# Designing a minibinder against an oak SHSP domain

Target, an SHSP domain-containing protein from Quercus: MAMENVRRRGIGGRAPSRNHIVEEFVPYSGWTEDVNGRYLLIDLPGFKKEDIKLSIDGSGNMTATGQRQVNEDKMVYFDQSFKLPEKSDADKISGRFEGEILYVTVPKQAVKENVSD

Starting design, an 85-residue minibinder: PANIVKIAEYERYVDGKLRPIVEVEADGYPLELIFYRYYARVIYRKGPTVVDIFAPLPENPTEEELRRALDRAVRWLNKHLAVLQ

Here is the predicted structure of the unmutated complex.
Amino acid sequence: MAMENVRRRGIGGRAPSRNHIVEEFVPYSGWTEDVNGRYLLIDLPGFKKEDIKLSIDGSGNMTATGQRQVNEDKMVYFDQSFKLPEKSDADKISGRFEGEILYVTVPKQAVKENVSD
Amino acid sequence: PANIVKIAEYERYVDGKLRPIVEVEADGYPLELIFYRYYARVIYRKGPTVVDIFAPLPENPTEEELRRALDRAVRWLNKHLAVLQ
Repeated sequence: MAMENVRRRGIGGRAPSRNHIVEEFVPYSGWTEDVNGRYLLIDLPGFKKEDIKLSIDGSGNMTATGQRQVNEDKMVYFDQSFKLPEKSDADKISGRFEGEILYVTVPKQAVKENVSD
Repeated sequence: PANIVKIAEYERYVDGKLRPIVEVEADGYPLELIFYRYYARVIYRKGPTVVDIFAPLPENPTEEELRRALDRAVRWLNKHLAVLQ
């Protein structure tokens, strides 16, 4: 089922934190593409799988968010939105997290359109 | 720190707007930078491989800010390129 949980940017909308320091991390990310799909890699040093959420809305936007506690006073978060490439099959988007990298596979829509042309 | 050599600087239309383009070679990687307001796309091309890196940058970045972004892009490529092939 398509993910409907669109994350608000930053930490808004969650229970109050006791942190005196809230730091935004803006990760480097990279797209690549082959005949089967598009692949997004997001470098998330210091994050764990349970810190991370990936959601897709009905408008073709994909949002990756996460937060982690550094110590009693400091929390670090990220909130990145990605517009899905044209002809992406949003229902089949998958992700895995390994080695502090979020790997997102965005398959291309089936090419049934070629039969119609 | 990466060894960066500027190759070219010009403008072209990208996404319907005329955008500054800088081409460099950074530690042997041929990179095309396309400047947006608060980031650059750093594009690596070699053979069939195309990688499009999102590199945060402030508006009107200084030379030092640009150098740091390129250093990070090179480190990112060093770390991930084998996985992207």

The site comprises a target loop (V26, P27, Y28), the strand running from S29 to D34, and further strand residues Y39, L41, I42, D43, I101 and Y103. The binder approaches with its fifth strand, which pairs with the target's backbone, and its helix, which lies over the neighboring side chains. All structures and binding effects here are computed from modelled interfaces rather than measured.

## Trial 1

The binder's helix residue A69 hydrogen-bonds through its backbone to target Y28. What does A69->S do?

Result: The variant is a poorer predicted binder. Serine keeps the bond, but binder W76 loses target Y28 and S29, and binder L84 loses target L41. The more polar residue may subtly reseat the helix.

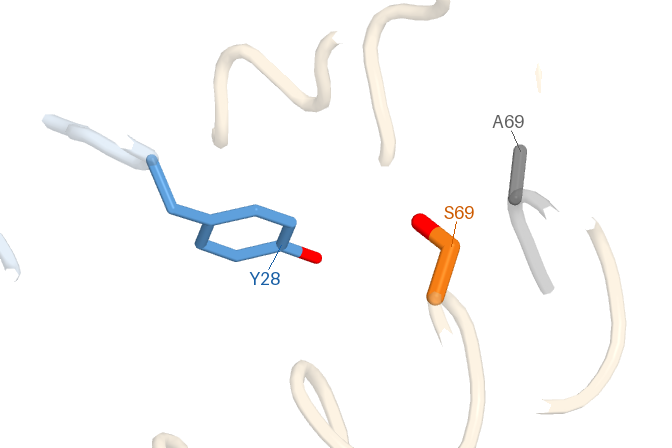
A69->S beside target Y28, with the old side chain gray, the new one orange and target residues blue. Dashes in these pictures mark polar contacts in a single prediction; the text follows the consensus of the predictions, so the two can differ.

## Trial 2

On the binder's strand, V50, D52 and F54 make backbone hydrogen bonds to target T32, W31 and S29, respectively. F54 also touches target V26, and helix residue R72 meets target Y28. How does V50->A/D52->Y/F54->Y/R72->V fare?

Result: It is a far poorer predicted binder, with no reliable placement on the target. Changing so much of the pairing strand may disturb it, but no single mutation can be blamed.

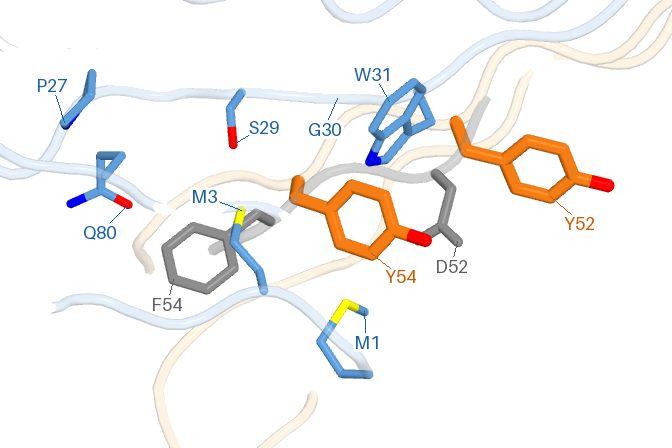
F54->Y and D52->Y, with target residues including P27, S29, G30 and W31.

## Trial 3

Binder F54 rests against target V26 while its backbone pairs with target S29. What follows from F54->A alone?

Result: A far poorer predicted binder emerges, and its position is uncertain. Alanine can make the same backbone bond, so the missing ring is the likely cause.

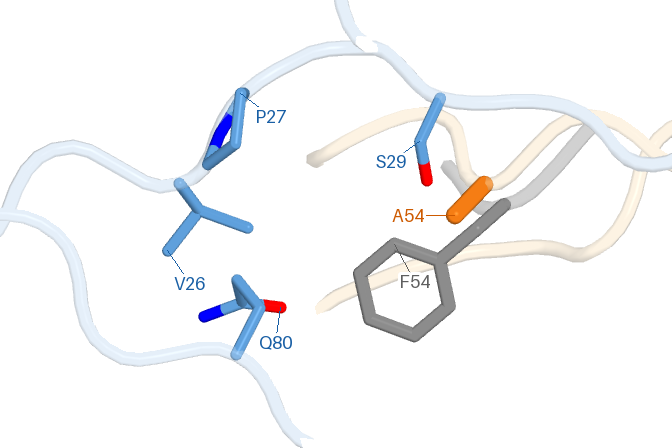
F54->A near target V26, P27, S29 and Q80.

## Trial 4

Binder V50 makes a backbone hydrogen bond to target T32. What happens with the larger side chain of V50->L?

Result: This design is a poorer predicted binder. L50 keeps the bond and adds backbone pairing with target E33, so the contacts do not explain the decline. Leucine's weaker preference for strands might contribute.

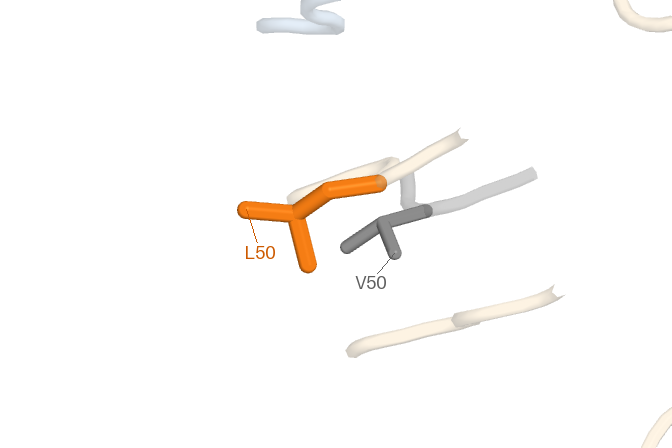
V50->L, with no target residue close enough to be drawn.

## Trial 5

Binder P56 touches target V26 and Y28. Along the helix, W76 covers target Y28, S29, G30 and L41, K79 meets target I101, and L84 meets target T32 and L41. What is the effect of P56->D/W76->F/K79->R/L84->F?

Result: The combination is a far poorer predicted binder and lacks a dependable pose. A charge beside the nonpolar loop or a smaller ring at 76 could be responsible, though neither is tested alone.

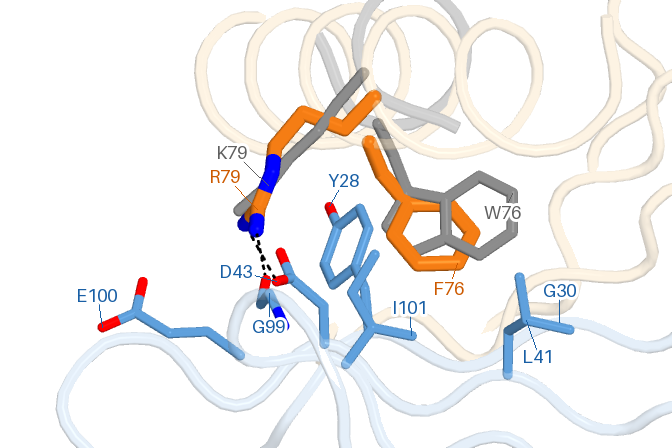
W76->F and K79->R, with target residues including Y28, G30, L41, D43 and I101.

## Trial 6

Binder V51 only grazes target W31 and T32, while I53, P56 and R72 surround target Y28, with P56 also reaching target V26. How does V51->A/I53->L/P56->A/R72->T compare?

Result: It is a far poorer predicted binder whose docking is unresolved. Reshaping several neighbors of the target's tyrosine at once may spoil their joint fit.

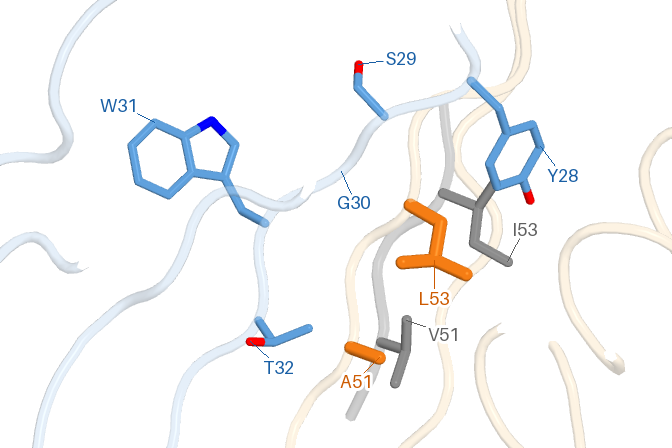
I53->L and V51->A along target Y28 to T32.

## Trial 7

Binder F54 and P56 contact target V26, and A55, P56 and R72 contact target Y28. What comes of F54->W/A55->D/P56->Y/R72->A?

Result: The model cannot settle on an arrangement, and this is a far poorer predicted binder. Larger rings and a new charge may crowd the target loop, but their effects cannot be separated.

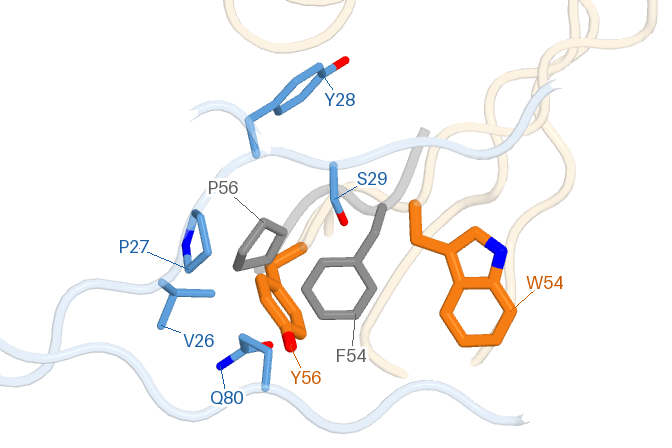
F54->W and P56->Y near target V26 to S29 and Q80.

## Trial 8

Binder F54 lies against target V26, A69 and R72 engage target Y28, and K79 touches target I101. What does F54->Y/A69->L/R72->E/K79->R bring?

Result: Together these make a far poorer predicted binder with no trustworthy pose. With the strand and helix altered simultaneously, the outcome says little about any one mutation.

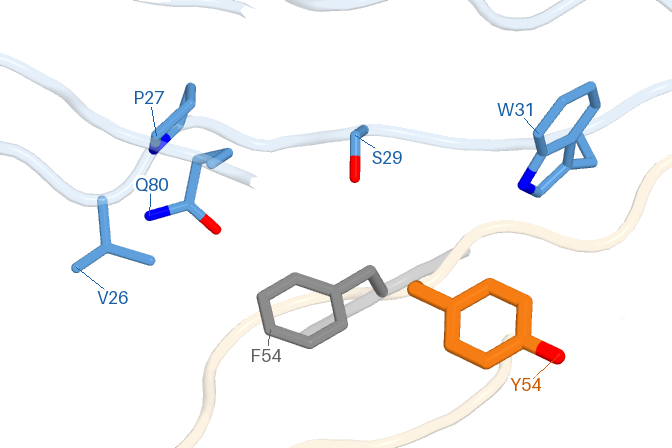
F54->Y near target V26, P27, S29, W31 and Q80.

## Trial 9

Binder F54 presents an aromatic ring to target V26. What happens when F54->M substitutes a flexible, nonpolar chain?

Result: The variant is a poorer predicted binder, though the drop is smaller than with alanine. M54 still pairs with target S29 but loses V26. Methionine probably replaces some of the ring's bulk without matching its shape.

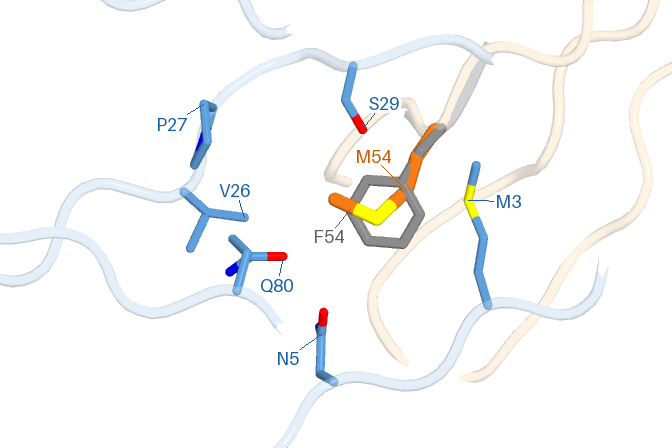
F54->M, with target residues including V26, P27, S29 and Q80.

## Trial 10

Binder R72 lies against target Y28. How does reversing its charge with R72->E alone turn out?

Result: This is a far better predicted binder and becomes the best design so far. E72 still touches target Y28, while binder W76 leaves that residue and binder H80 gains contact with target D43. In this model, binder W76 and H80 hydrogen-bond to D43, and K79 forms a salt bridge with it. The benefit may come from how the helix settles, since glutamate itself gains no partner.

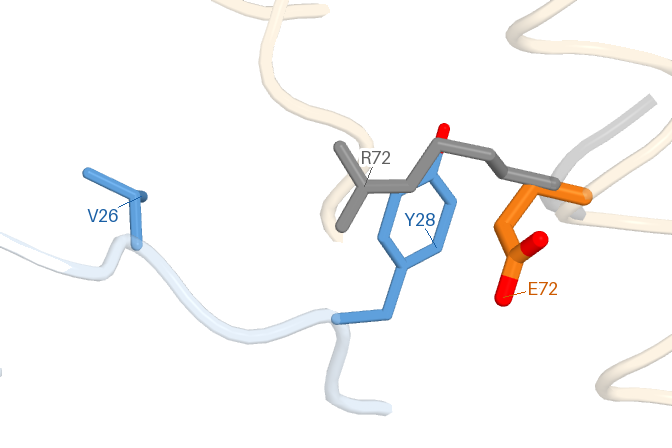
R72->E beside target V26 and Y28.

## Trial 11

The design now carries E72. Binder V51 brushes target W31 and T32, I53 and A55 touch target Y28, and L84 touches target T32 and L41. What does V51->F/I53->V/A55->P/L84->E do?

Result: It is a far poorer predicted binder that cannot be placed with confidence. Proline may distort the strand, and glutamate may suit target L41 badly, but neither is isolated.

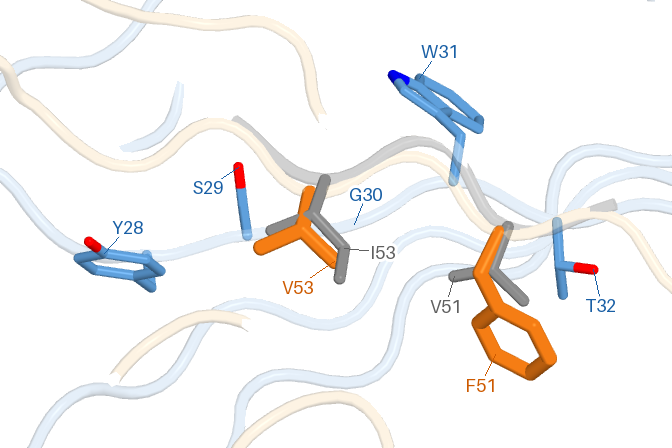
V51->F and I53->V along target Y28 to T32, with the variant laid onto the earlier design's pose.

## Trial 12

Binder F54 still contacts target V26 and pairs with target S29. How does the polar replacement F54->N fare?

Result: Asparagine gives a far poorer predicted binder. The pairing survives, but the V26 contact disappears. Binder W76 also regains target Y28, and K79 loses its packing against target I101. Taken with alanine and methionine, this suggests that position 54 needs a large nonpolar side chain.

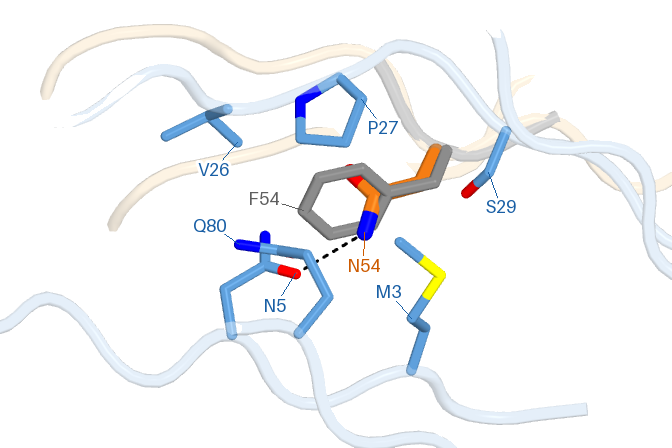
F54->N, with target residues including V26, P27, S29 and Q80.

## Trial 13

Binder V51 skims target W31 and T32, I53 meets target Y28, and F54 meets target V26. K79 bridges to target D43 and touches target I101. What follows from V51->I/I53->Y/F54->V/K79->Q?

Result: This set yields a far poorer predicted binder without a credible pose. Losing the ring at 54 fits the earlier pattern, although the other mutations may contribute.

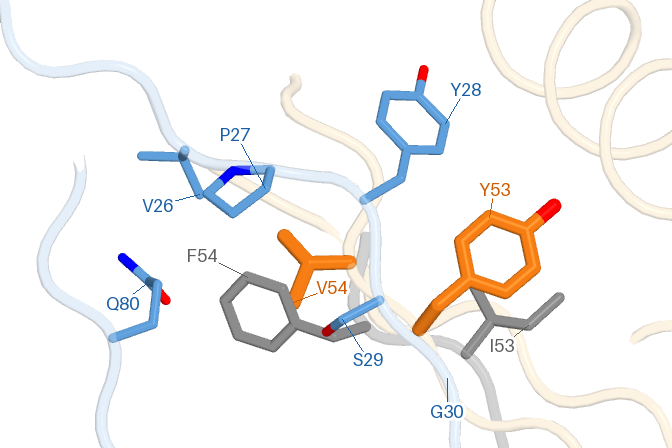
F54->V and I53->Y near target V26 to G30 and Q80.

## Trial 14

Binder D52 pairs with the backbone of target W31, and I53 touches target Y28. H80 contacts target L41, D43 and I101, hydrogen-bonding to D43, while L84 contacts target T32 and L41. What is the effect of D52->V/I53->T/H80->K/L84->K?

Result: The variant is a far poorer predicted binder, and where it sits is unclear. Placing lysines over the hydrophobic target L41 is one plausible cost.

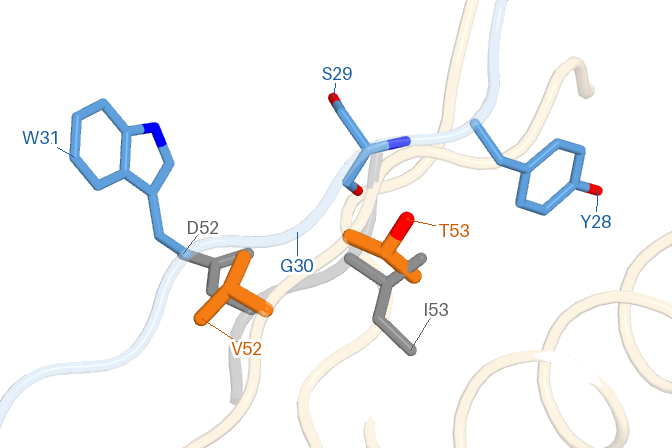
D52->V and I53->T along target Y28 to W31, with the variant laid onto the earlier design's pose.

## Trial 15

Binder I53 leans on target Y28. What happens when I53->V shortens it by one carbon?

Result: It is a far poorer predicted binder. V53 still touches target Y28, and binder W76 now does too. The contacts do not explain so large a drop, though the smaller residue may change how strand and helix fit together.

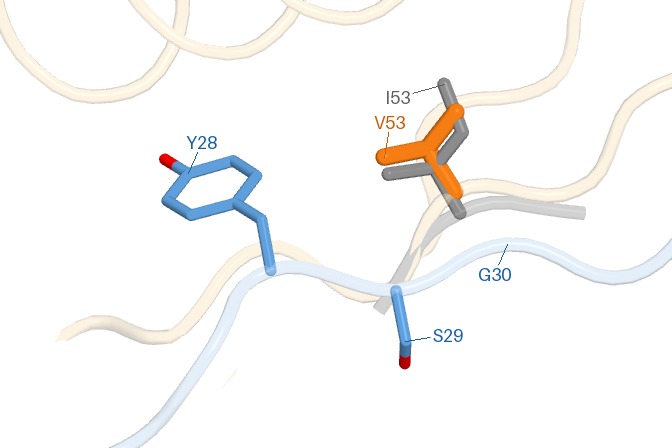
I53->V beside target Y28, S29 and G30.

## Trial 16

Binder K79 forms a salt bridge with target D43 and lies against target I101. How does K79->L compare?

Result: Leucine makes a far poorer predicted binder. It keeps I101 but cannot form the salt bridge, and the binder shifts. Binder P48 now meets target V35, V51 meets target T32, and V50 trades its bond to T32 for pairing with target E33. Binder I53 and A69 lose target Y28. The lysine probably helps hold this design in position.

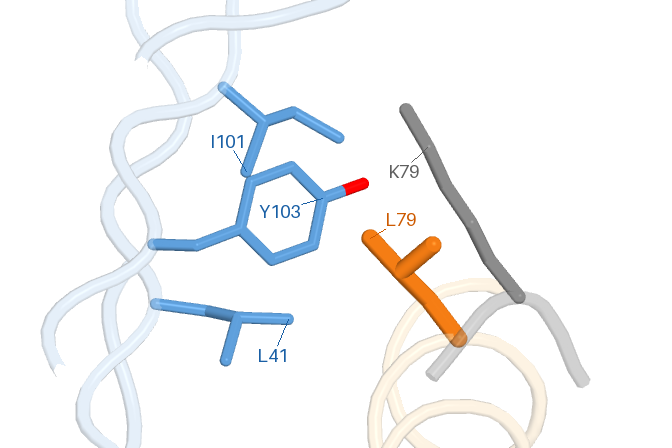
K79->L near target L41, I101 and Y103, with the old binder laid onto the new pose.

## Trial 17

Near the end of the helix, binder L84 covers target T32 and L41. What does L84->K do on its own?

Result: The design is a far poorer predicted binder. K84 finds no lasting partner, binder V50 loses its bond to target T32, and H80 stops packing against target D43. A flexible, charged chain seems unable to secure this end of the helix.

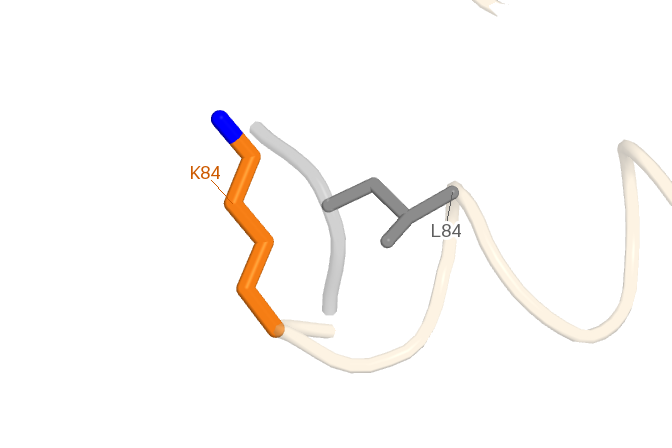
L84->K, with the old binder laid onto the new pose and no target residue close enough to be drawn.

## Trial 18

Binder A55 and E72 touch target Y28. H80 contacts target L41 and I101 and hydrogen-bonds to target D43, while L84 contacts target T32 and L41. How does A55->V/E72->R/H80->L/L84->H fare?

Result: It is a better predicted binder and takes over as the best design so far. V55 and the restored R72 both touch target Y28, and R72 now forms a salt bridge with target D43. L80 covers target G30, T32 and L41. H84 hydrogen-bonds to target T32 and D34 and also lies against E33 and Y39.

Binder W76 exchanges its hydrogen bond to target D43 for one to the backbone of target S29, leaves G30 and nestles against I42 and D43. Binder I53 loses target Y28. The helix appears to match leucine to a nonpolar patch and histidine to a polar rim, but the gain belongs to the mutations as a set.

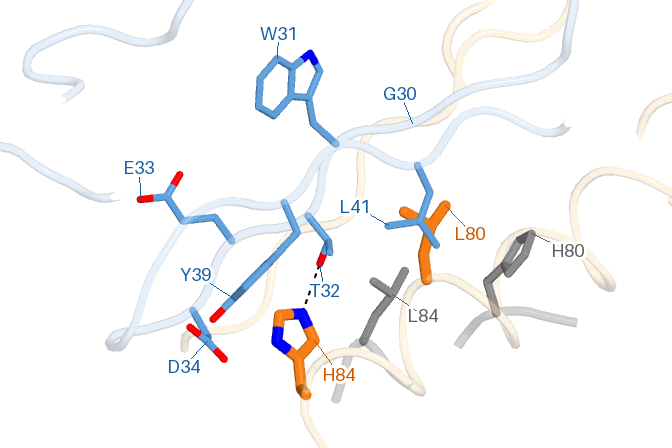
H80->L and L84->H with target G30 to D34, Y39 and L41.

## Trial 19

The design now carries V55, L80 and H84, and its R72 touches target Y28 and bridges to target D43. What comes of R72->S?

Result: Serine gives a far poorer predicted binder. It retains Y28, but the salt bridge is gone. Arginine's reach and charge probably matter in this arrangement, whereas glutamate did well when binder H80 and K79 were available to engage D43.

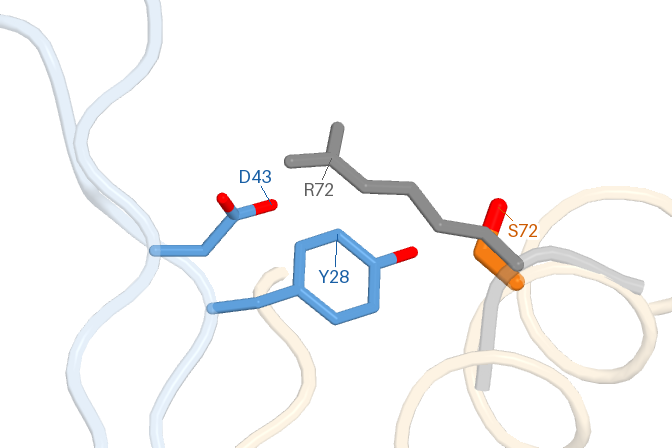
R72->S with target Y28 and D43.

## The overall best design

The design from trial 18 is the best overall. It differs from the start by A55->V/H80->L/L84->H, is a far better predicted binder and has a confidently modelled interface.

Final sequence: PANIVKIAEYERYVDGKLRPIVEVEADGYPLELIFYRYYARVIYRKGPTVVDIFVPLPENPTEEELRRALDRAVRWLNKLLAVHQ

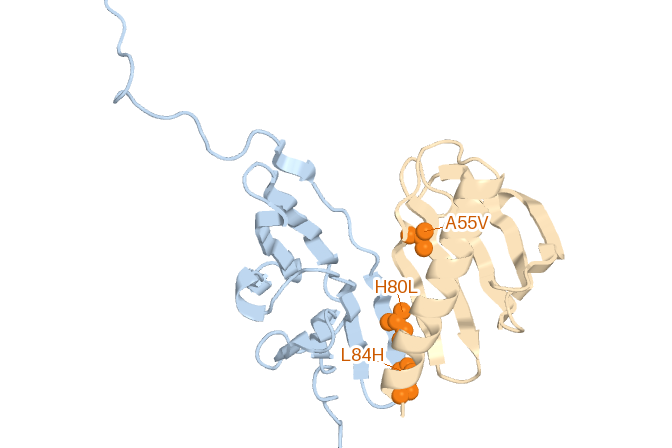
The whole final complex, with the target pale blue, the binder pale orange and side chains that differ from the start as orange spheres.

## What this target wants from a binder

The predictions favor a strand that hydrogen-bonds to target S29, W31 and T32 through the backbones of binder F54, D52 and V50. Side chains matter here too: valine is preferred to leucine at 50, and isoleucine to valine at 53. Against the target's V26 to Y28 loop, the models favor phenylalanine at 54, accompanied by the compact, nonpolar V55 and P56.

On the helix, the favored design covers target L41 with hydrophobic W76, L80 and V83, and W76 also bonds to the backbone of target S29. Binder K79 lies against target I101, V83 reaches target Y39 and Y103, and H84 supplies hydrogen bonds to target T32 and D34. Most of these choices are supported only in combination. Target D43 appears to want a positive partner, supplied by K79 in the E72 design and by R72 in the final one, so the best residue at 72 depends on its neighbors.

The predictions argue against replacing the ring at 54 with a small, polar or flexible side chain, putting serine at 69 or lysine at 84, and removing whichever residue forms the salt bridge to target D43.